Antibody mutations against a carrier domain from Pseudomonadota

An aspartate, the last of three in a row, sits amid the acidic patch where this antibody meets its target, a carrier domain-containing protein from Pseudomonadota. All structures and all shifts in binding described here come from computation, and none has been checked by experiment.

Target sequence: MPLQNQLIEMLAQILQLNASSVIIMDGGTPLLGAIPEFDSMAVVTIITALEERFGFVVDDDEIDASVFETVGSLTVFVEAKLQEG

Starting antibody Fv: VH: EVQLVESGPALVKPTQTLTLTCSFSGFSVSTSGFGASWIRQPPGKALEWLALIQATTSYDYITYSSSLKTRLTISKDTSKSQVVLTMTNMDPVDTATYYCARKGDGDPRLRNILVLWGRGTLVTVSS VL: QPVLTQPPSASGTPGQRVTISCSGSSSNFGRLRVSWYQQVPGTAPKLLIYGNDKRPSGVPDRFSGSKSATSASLAISGLQSEDEADYYCAAADSSVLFGRVFGGGTKLTVL

Here is the predicted structure of the unmutated complex.
Amino acid sequence: MPLQNQLIEMLAQILQLNASSVIIMDGGTPLLGAIPEFDSMAVVTIITALEERFGFVVDDDEIDASVFETVGSLTVFVEAKLQEG
Amino acid sequence: EVQLVESGPALVKPTQTLTLTCSFSGFSVSTSGFGASWIRQPPGKALEWLALIQATTSYDYITYSSSLKTRLTISKDTSKSQVVLTMTNMDPVDTATYYCARKGDGDPRLRNILVLWGRGTLVTVSS
Amino acid sequence: QPVLTQPPSASGTPGQRVTISCSGSSSNFGRLRVSWYQQVPGTAPKLLIYGNDKRPSGVPDRFSGSKSATSASLAISGLQSEDEADYYCAAADSSVLFGRVFGGGTKLTVL
């Protein structure tokens, strides 16, 4: 499964998104500031899930609002973390 | 060379609204990843973080100190390369030097770090 | 609101090594990265250390940082008279997404 689709699936589970919302998600889908469920607790939960699924560690200094702007920006961040390993 | 300069009134009366401007030279405030914060320091006391504005490709993400959020508004004026802070209902306890500071944007490890600070502007709140 | 606790003062003589501690009140402190700022009286803060132990370009290597689960430390070796300043630690504010919190500051006197 492509990484972006894995992340969409993870986001759908964490944010409890319905199937109609998930079907239209792509790399341009806005996240932070656009989805009401995407709050500070969601950010913490998503970071924890990424660390558990992909086995890398995320420093709090590495993340800011730009990482969570869209599905695409989150995908780029995860790709970069995977290539460090 | 990137520089930040704070400007605003040196004296404000209690209950008035303070407006501070941070002027950027040598850098665009519209660039995705641009981020700036306001921080204040009462005379002889510690630094206190106030607010953040961060540009993304389609919007500005904004957040505030939880204790002061009802009194603060941060915005940017792209045409003037400025970041603006407004603070309502000023009180003598708000007397402080107010700093603006820029976040890092080149190294991923600097994204949330205040890497460059202005020299500060002293605001005295007195009747 | 998380609190970063620093000793209010520290001192040393030229050539000595001094350390300044920063302890976090939150259970999550072990995961937080700490930065350090130097503020010479009458001037703006300057970044000395980020990511617990990294120096930005232009900061002398006699400044170093370290971090444990409960505490962070700034060390200054080869102490010089111009190191007399206030030093602040900073970390992410767990109560405000992408917010920062600063320690109370440590006044370093060079004797």
């Amino acid at each position: 499964m492509p990484l972006q689709n894995q992340l969409i699936e993870m986001l759908a589970q964490i944010l409890q998104l319905n199937a109609s919302s998930v079907i239209i998600m792509d790399g341009g889908t806005p996240l932070l500031g656009a989805i009401p469920e995407f709050d500070s607790m969601a950010v913490v939960t998503i970071i924890t899930a990424l660390e558990e699924r992909f086995g890398f560690v995320v420093d709090d200094d590495e993340i800011d609002a730009s990482v969570f702007e869209t599905v695409g920006s989150l995908t780029v961040f995860v790709e970069a973390k995977l290539q460090e390993g | 060379e990137v520089q930040l300069v704070e400007s605003g009134p040196a004296l404000v009366k209690p209950t008035q609204t303070l407006t501070l401007t941070c002027s950027f030279s040598g850098f665009s405030v519209s660039t995705s990843g641009f981020g700036a914060s306001w921080i204040r320091q009462p005379p002889g006391k510690a630094l206190e973080w106030l607010a953040l504005i961060q540009a993304t490709t389609s919007y500005d993400y904004i957040t505030y100190s939880s204790s002061l959020k009802t009194r603060l508004t941060i915005s940017k004026d792209t045409s003037k390369s400025q970041v603006v802070l407004t603070m309502t209902n000023m009180d003598p306890v708000d007397t402080a030097t107010y700093y603006c500071a820029r976040k890092g944007d080149g190294d991923p490890r600097l994204r949330n770090i205040l890497v460059l600070w202005g020299r500060g502007t002293l605001v005295t709140v007195s009747s | 609101q998380p609190v970063l606790t620093q000793p209010p003062s520290a001192s040393g003589t030229p050539g000595q090594r001094v350390t300044i501690s920063c302890s976090g009140s939150s259970s999550n402190f072990g995961r937080l990265r700490v930065s350090w700022y130097q503020q010479v009286p009458g001037t703006a803060p300057k970044l000395l250390i980020y990511g617990n132990d990294k120096r930005p370009s232009g900061v002398p290597d006699r400044f170093s940082g370290s971090k444990s689960a409960t505490s962070a430390s700034l060390a200054i070796s080869g102490l010089q008279s111009e190191d007399e300043a206030d030093y602040y630690c900073a970390a992410a504010d767990s109560s405000v997404l992408f917010g920062r919190v600063f320690g109370g500051g440590t006044k370093l006197t060079v004797l």

That aspartate is target D61. Antibody residues are marked heavy or light and numbered sequentially along each chain, without an antibody numbering scheme. Each mutant is built on the best design so far and compared with it.

1. What does heavy A55->S/S58->Y do in CDR-H2? A55 has no steady target contact, while the backbone of S58 hydrogen-bonds to target E69. Prediction: The mutant is about level and is not kept. Y58 retains that bond and lies against target E69 and T70, while S55 stays free. Heavy N112 loses its bonds to the target backbone, which may offset the added contact.

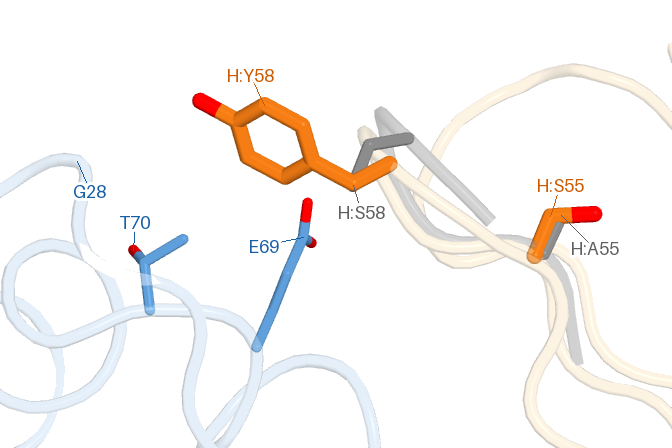
Heavy A55->S/S58->Y near target G28, E69 and T70, with old side chains gray, new ones orange and target residues blue. These views use one predicted model apiece and draw its polar contacts as dashes; the text goes by what most predictions agree on, which may be fewer bonds.

2. How does light L32->W/A92->K fare? These residues, in CDR-L1 and CDR-L3, only graze target D60. Prediction: The score is essentially unchanged, so the starting design stays. K92 forms a salt bridge with D60, and W32 remains peripheral. Hydrogen bonds lost at heavy S58 and N112 may cancel the benefit.

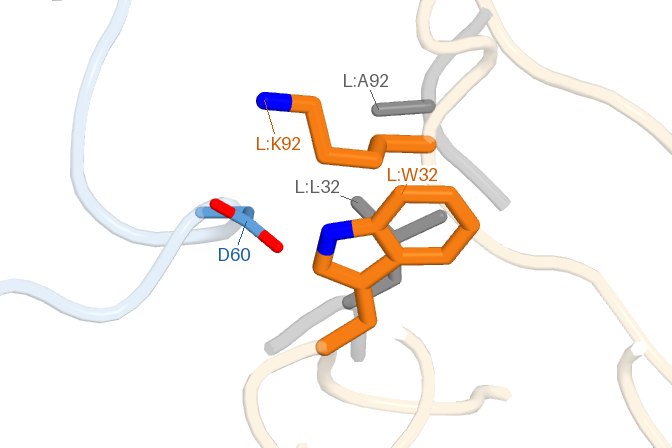
Light L32->W/A92->K beside target D60.

3. What about heavy S58->Y/light L32->K? S58 bonds to target E69 through its backbone, and light L32 brushes target D60. Prediction: This pair comes out ahead and is carried forward. Y58 gives up the bond but rests on target P30, E69 and T70, and heavy K103 gains a salt bridge with target D64. K32 hardly reaches D60, though its charge may suit the acidic surroundings. Neither mutation can take sole credit, especially as Y58 brought no gain in mutant 1.

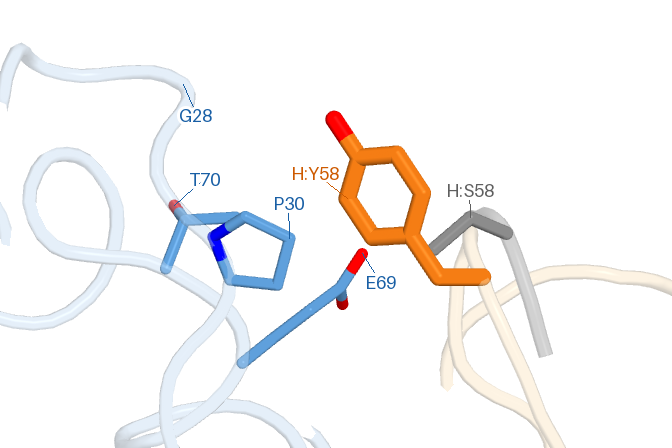
Heavy S58->Y with target G28, P30, E69 and T70.

4. Does light R100->K matter? This CDR-L3 arginine forms a salt bridge with target D61. Prediction: The two designs are roughly tied, and arginine stays. Lysine makes the same bridge, suggesting that either positive side chain will serve.

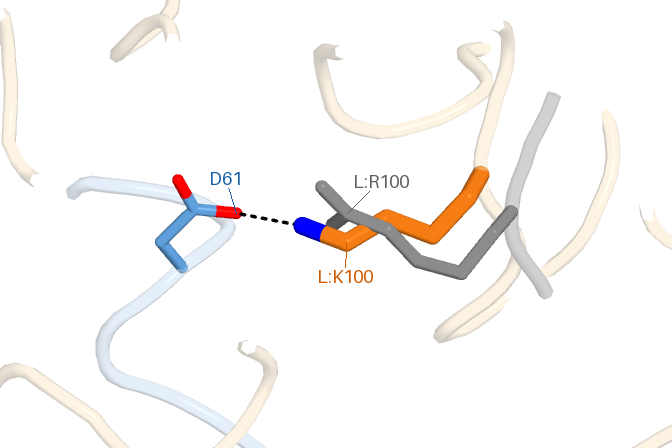
Light R100->K next to target D61.

5. What follows from heavy Y58->D/R109->K? Y58 covers target P30, E69 and T70, whereas R109, in CDR-H3, has no lasting contact. Prediction: Little changes overall, and the pair is set aside. D58 loses nearly all of the ring's contact. K109 pairs with target E62 but also approaches the positive target K81, so gains and losses may balance.

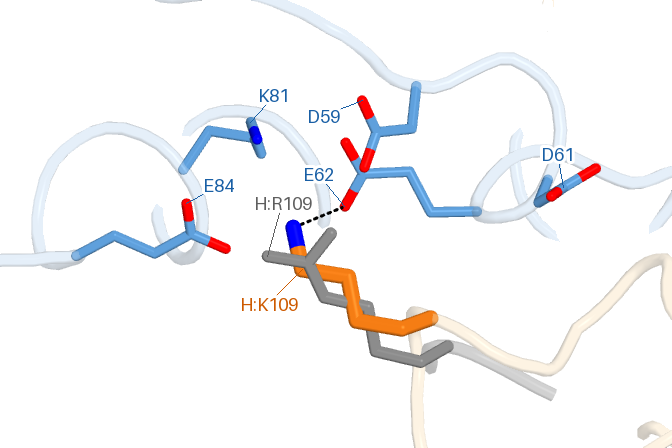
Heavy R109->K among target D59, D61, E62, K81 and E84.

6. How does heavy R111->Q/light L97->K compare? R111, in CDR-H3, hydrogen-bonds to the backbone of target E62 and leans on D64. L97, in CDR-L3, sits against target S40 and V43. Prediction: The mutant falls far behind and is discarded. No reliable bound arrangement emerges, so there are no new contacts to read. Removing a positive charge from the acidic patch or placing one against valine could each be responsible.

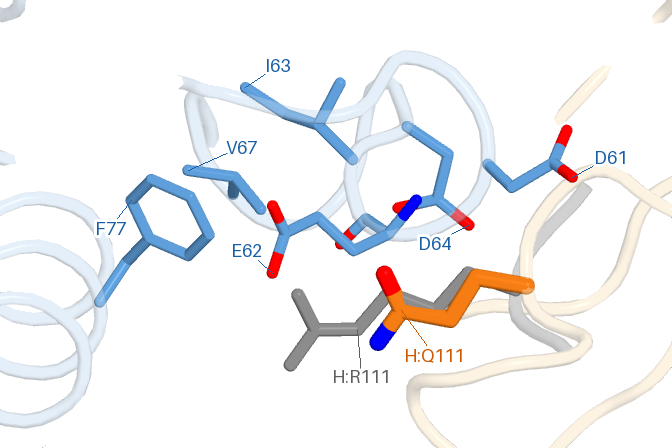
Heavy R111->Q, shown with target D61, E62, I63, D64, V67 and F77.

7. What is the effect of light R33->D? This CDR-L1 arginine lies along target D59 and D61, forming a salt bridge with D59. Prediction: Aspartate is inferior by the score, and arginine remains. D33 still touches D61 but brings negative charge close to both target aspartates, probably replacing attraction with repulsion.

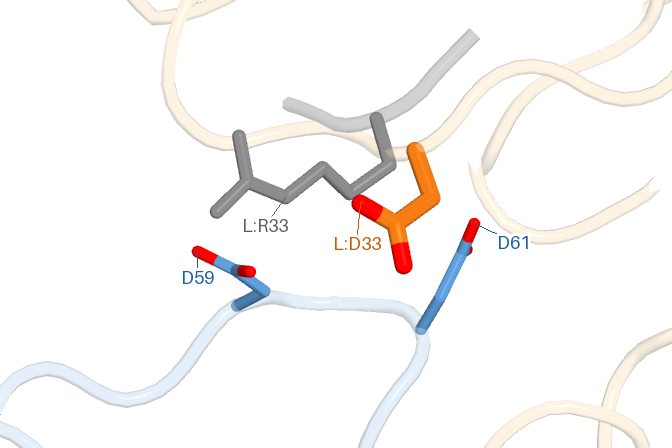
Light R33->D facing target D59 and D61.

8. Where does light A92->T/F98->L lead? In CDR-L3, A92 now rests on target D60, and F98 contacts target L32, I63, D64, A65 and F68. Prediction: It is far inferior by the score and is dropped. The complex cannot be modelled with confidence. Leucine may underfill the ring's largely hydrophobic seat, or branched threonine may crowd D60, and this pair cannot tell the two apart.

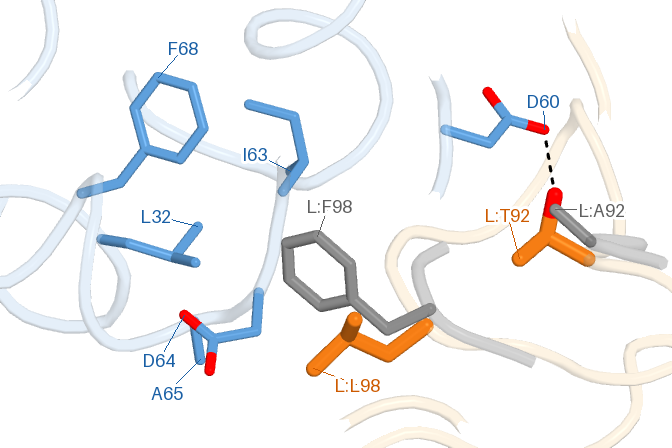
Light A92->T/F98->L, shown with target L32, D60, I63, D64, A65 and F68.

9. What happens with heavy S32->G/T56->S? S32, in CDR-H1, skims target E69, and T56, in CDR-H2, presses against it. Prediction: The result is near enough a draw, and neither mutation is retained. G32 has no steady contact, S56 scarcely meets E69, and heavy Q54 and Y59 each lose a hydrogen bond. The contacts do not explain why this costs so little.

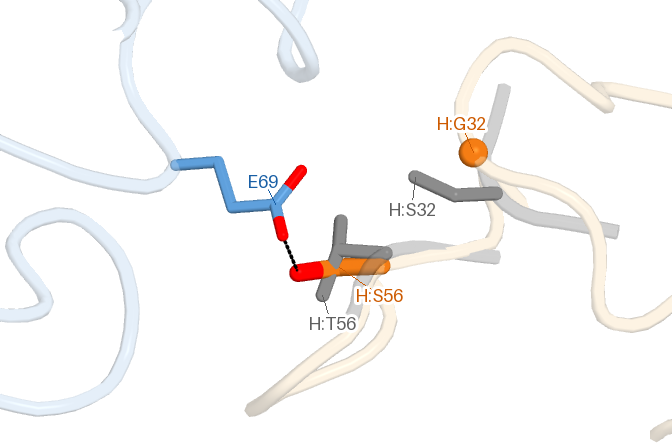
Heavy S32->G/T56->S around target E69.

10. How about heavy R111->K/light R100->N? R111 bonds to the backbone of target E62 and touches D64, while R100 pairs with target D61. Prediction: This mutant comes out behind and is not adopted. K111 lies against target I63, D64 and V67 without the backbone bond, and N100 loses steady contact. Either missing polar interaction could account for the decline.

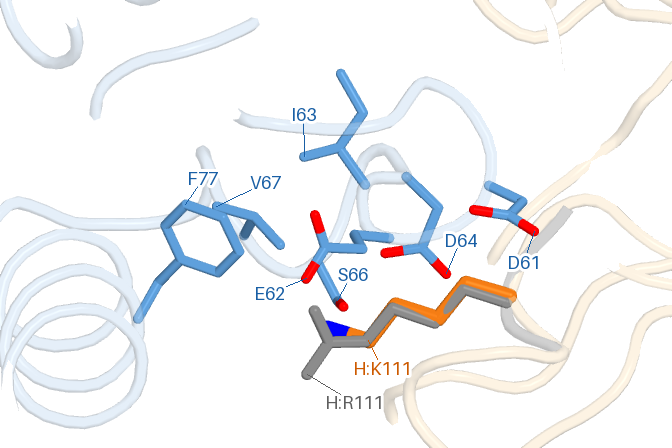
Heavy R111->K with target D61, E62, I63, D64, S66, V67 and F77.

11. What comes of heavy A55->S/Y59->L? A55 makes no regular contact. Y59, also in CDR-H2, lies on target L32 and G33 and hydrogen-bonds to the L32 backbone. Prediction: Superior by the score, this becomes the best design so far. S55 stays free and L59 touches only G33, but heavy T56 reaches target A65 and heavy N112 gains a backbone-to-backbone bond with target D61. The smaller side chain may let the loops settle differently, though S55 could contribute too.

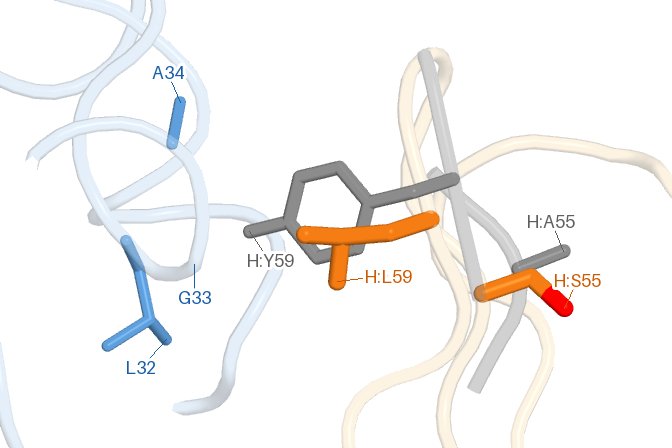
Heavy A55->S/Y59->L near target L32, G33 and A34.

12. How does heavy Q54->E/L59->I turn out? Q54, in CDR-H2, touches target A65 and bonds to its backbone, while L59 meets target G33. Prediction: The pair lands behind the best design so far and is left out. E54 keeps the A65 contacts but puts negative charge beside target D64, and I59 adds contact with target L32. Repulsion is a plausible cause, and several CDR-H3 contacts also disappear.

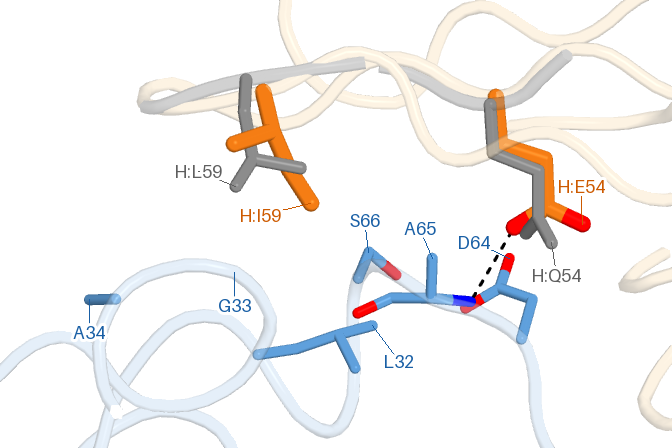
Heavy Q54->E/L59->I with target L32, G33, A34, D64, A65 and S66.

13. What does heavy K103->Y/R109->H bring to CDR-H3? K103 forms a salt bridge with target D64, and R109 only skirts target D61, E62 and E84. Prediction: The mutant moves ahead, and both mutations are kept. Y103 has no steady target contact, but H109 hydrogen-bonds to E84, heavy Q54 settles on D64, and light F98 gains contact with target F68. These may outweigh the lost bridge, though each mutation's share is unknown.

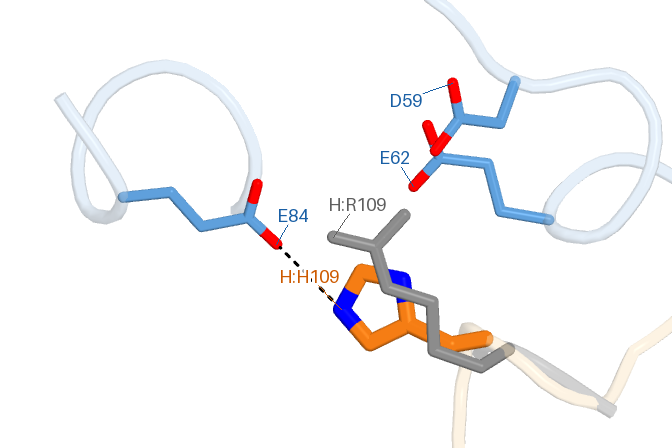
Heavy R109->H near target D59, E62 and E84.

14. What does heavy L59->I do alone? The leucine touches target G33. Prediction: Isoleucine proves superior by the score and is carried forward. It contacts target L32 as well as G33, so its branching probably fits this loop more closely. That points to E54 as the likely liability in mutant 12, although the background has since changed.

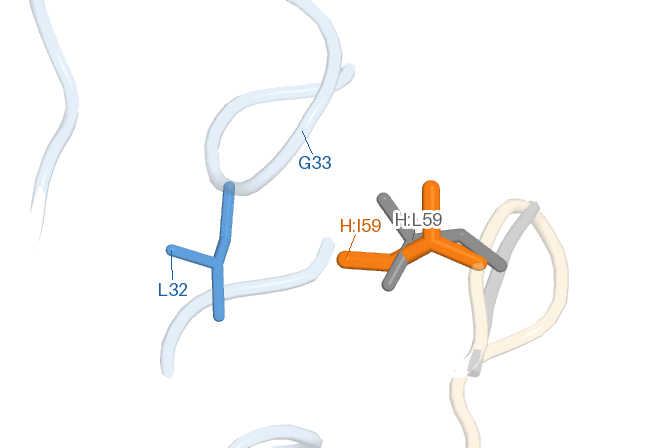
Heavy L59->I against target L32 and G33.

15. What results from heavy P108->V/N112->H in CDR-H3? P108 lightly touches target D61 and E62, while N112 rests on D61 and bonds with it backbone to backbone. Prediction: The mutant trails by a wide margin and is rejected. V108 makes no steady contact, and H112 still bonds to the D61 backbone. Heavy R111 gains a bond to target S66 but loses its hold on E62 and V67. Removing proline or adding histidine's bulk may have reshaped the loop.

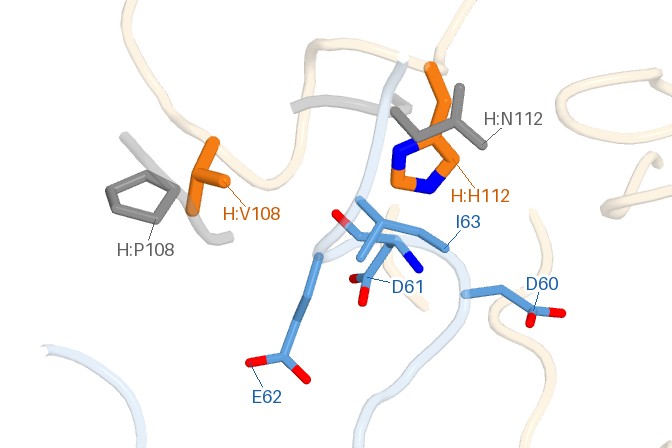
Heavy P108->V/N112->H beside target D60, D61, E62 and I63.

The best design overall is mutant 14, which carries heavy A55->S/S58->Y/Y59->I/K103->Y/R109->H and light L32->K. It comes out far ahead of the starting design in the prediction, with a confidently modelled interface.

Final antibody Fv: VH: EVQLVESGPALVKPTQTLTLTCSFSGFSVSTSGFGASWIRQPPGKALEWLALIQSTTYIDYITYSSSLKTRLTISKDTSKSQVVLTMTNMDPVDTATYYCARYGDGDPHLRNILVLWGRGTLVTVSS VL: QPVLTQPPSASGTPGQRVTISCSGSSSNFGRKRVSWYQQVPGTAPKLLIYGNDKRPSGVPDRFSGSKSATSASLAISGLQSEDEADYYCAAADSSVLFGRVFGGGTKLTVL

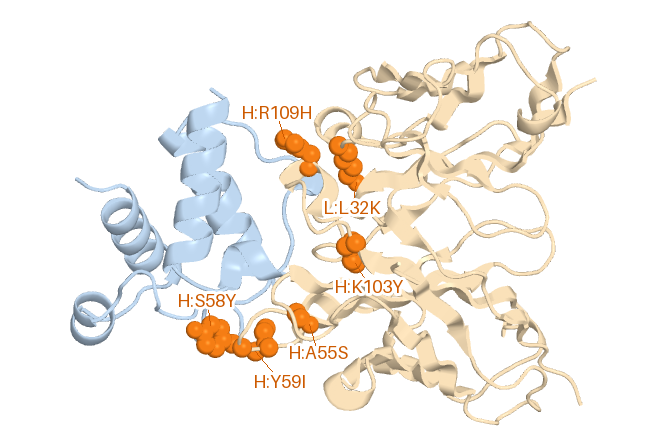
The final complex, with the target pale blue, the antibody pale orange and side chains that differ from the start as orange spheres.

What does this target want from a binder? The predictions favor positive side chains aimed at its acidic patch: arginine at light 33 for target D59, arginine or lysine at light 100 for target D61, and arginine at heavy 111 for the target E62 backbone. Extra positive charge is not automatically helpful, since a design without heavy K103 and R109 comes out ahead.

Around that patch, the predictions favor isoleucine at heavy 59 against target L32 and G33, and neutral glutamine at heavy 54 beside target D64. Heavy 58 appears more tolerant. They also favor retaining hydrophobic light L97 and F98, small light A92, and heavy P108 and N112, although these were changed only in pairs. The things to avoid are acidic side chains facing target D59, D61 or D64, and CDR-H3 changes that pull heavy R111 away from target E62.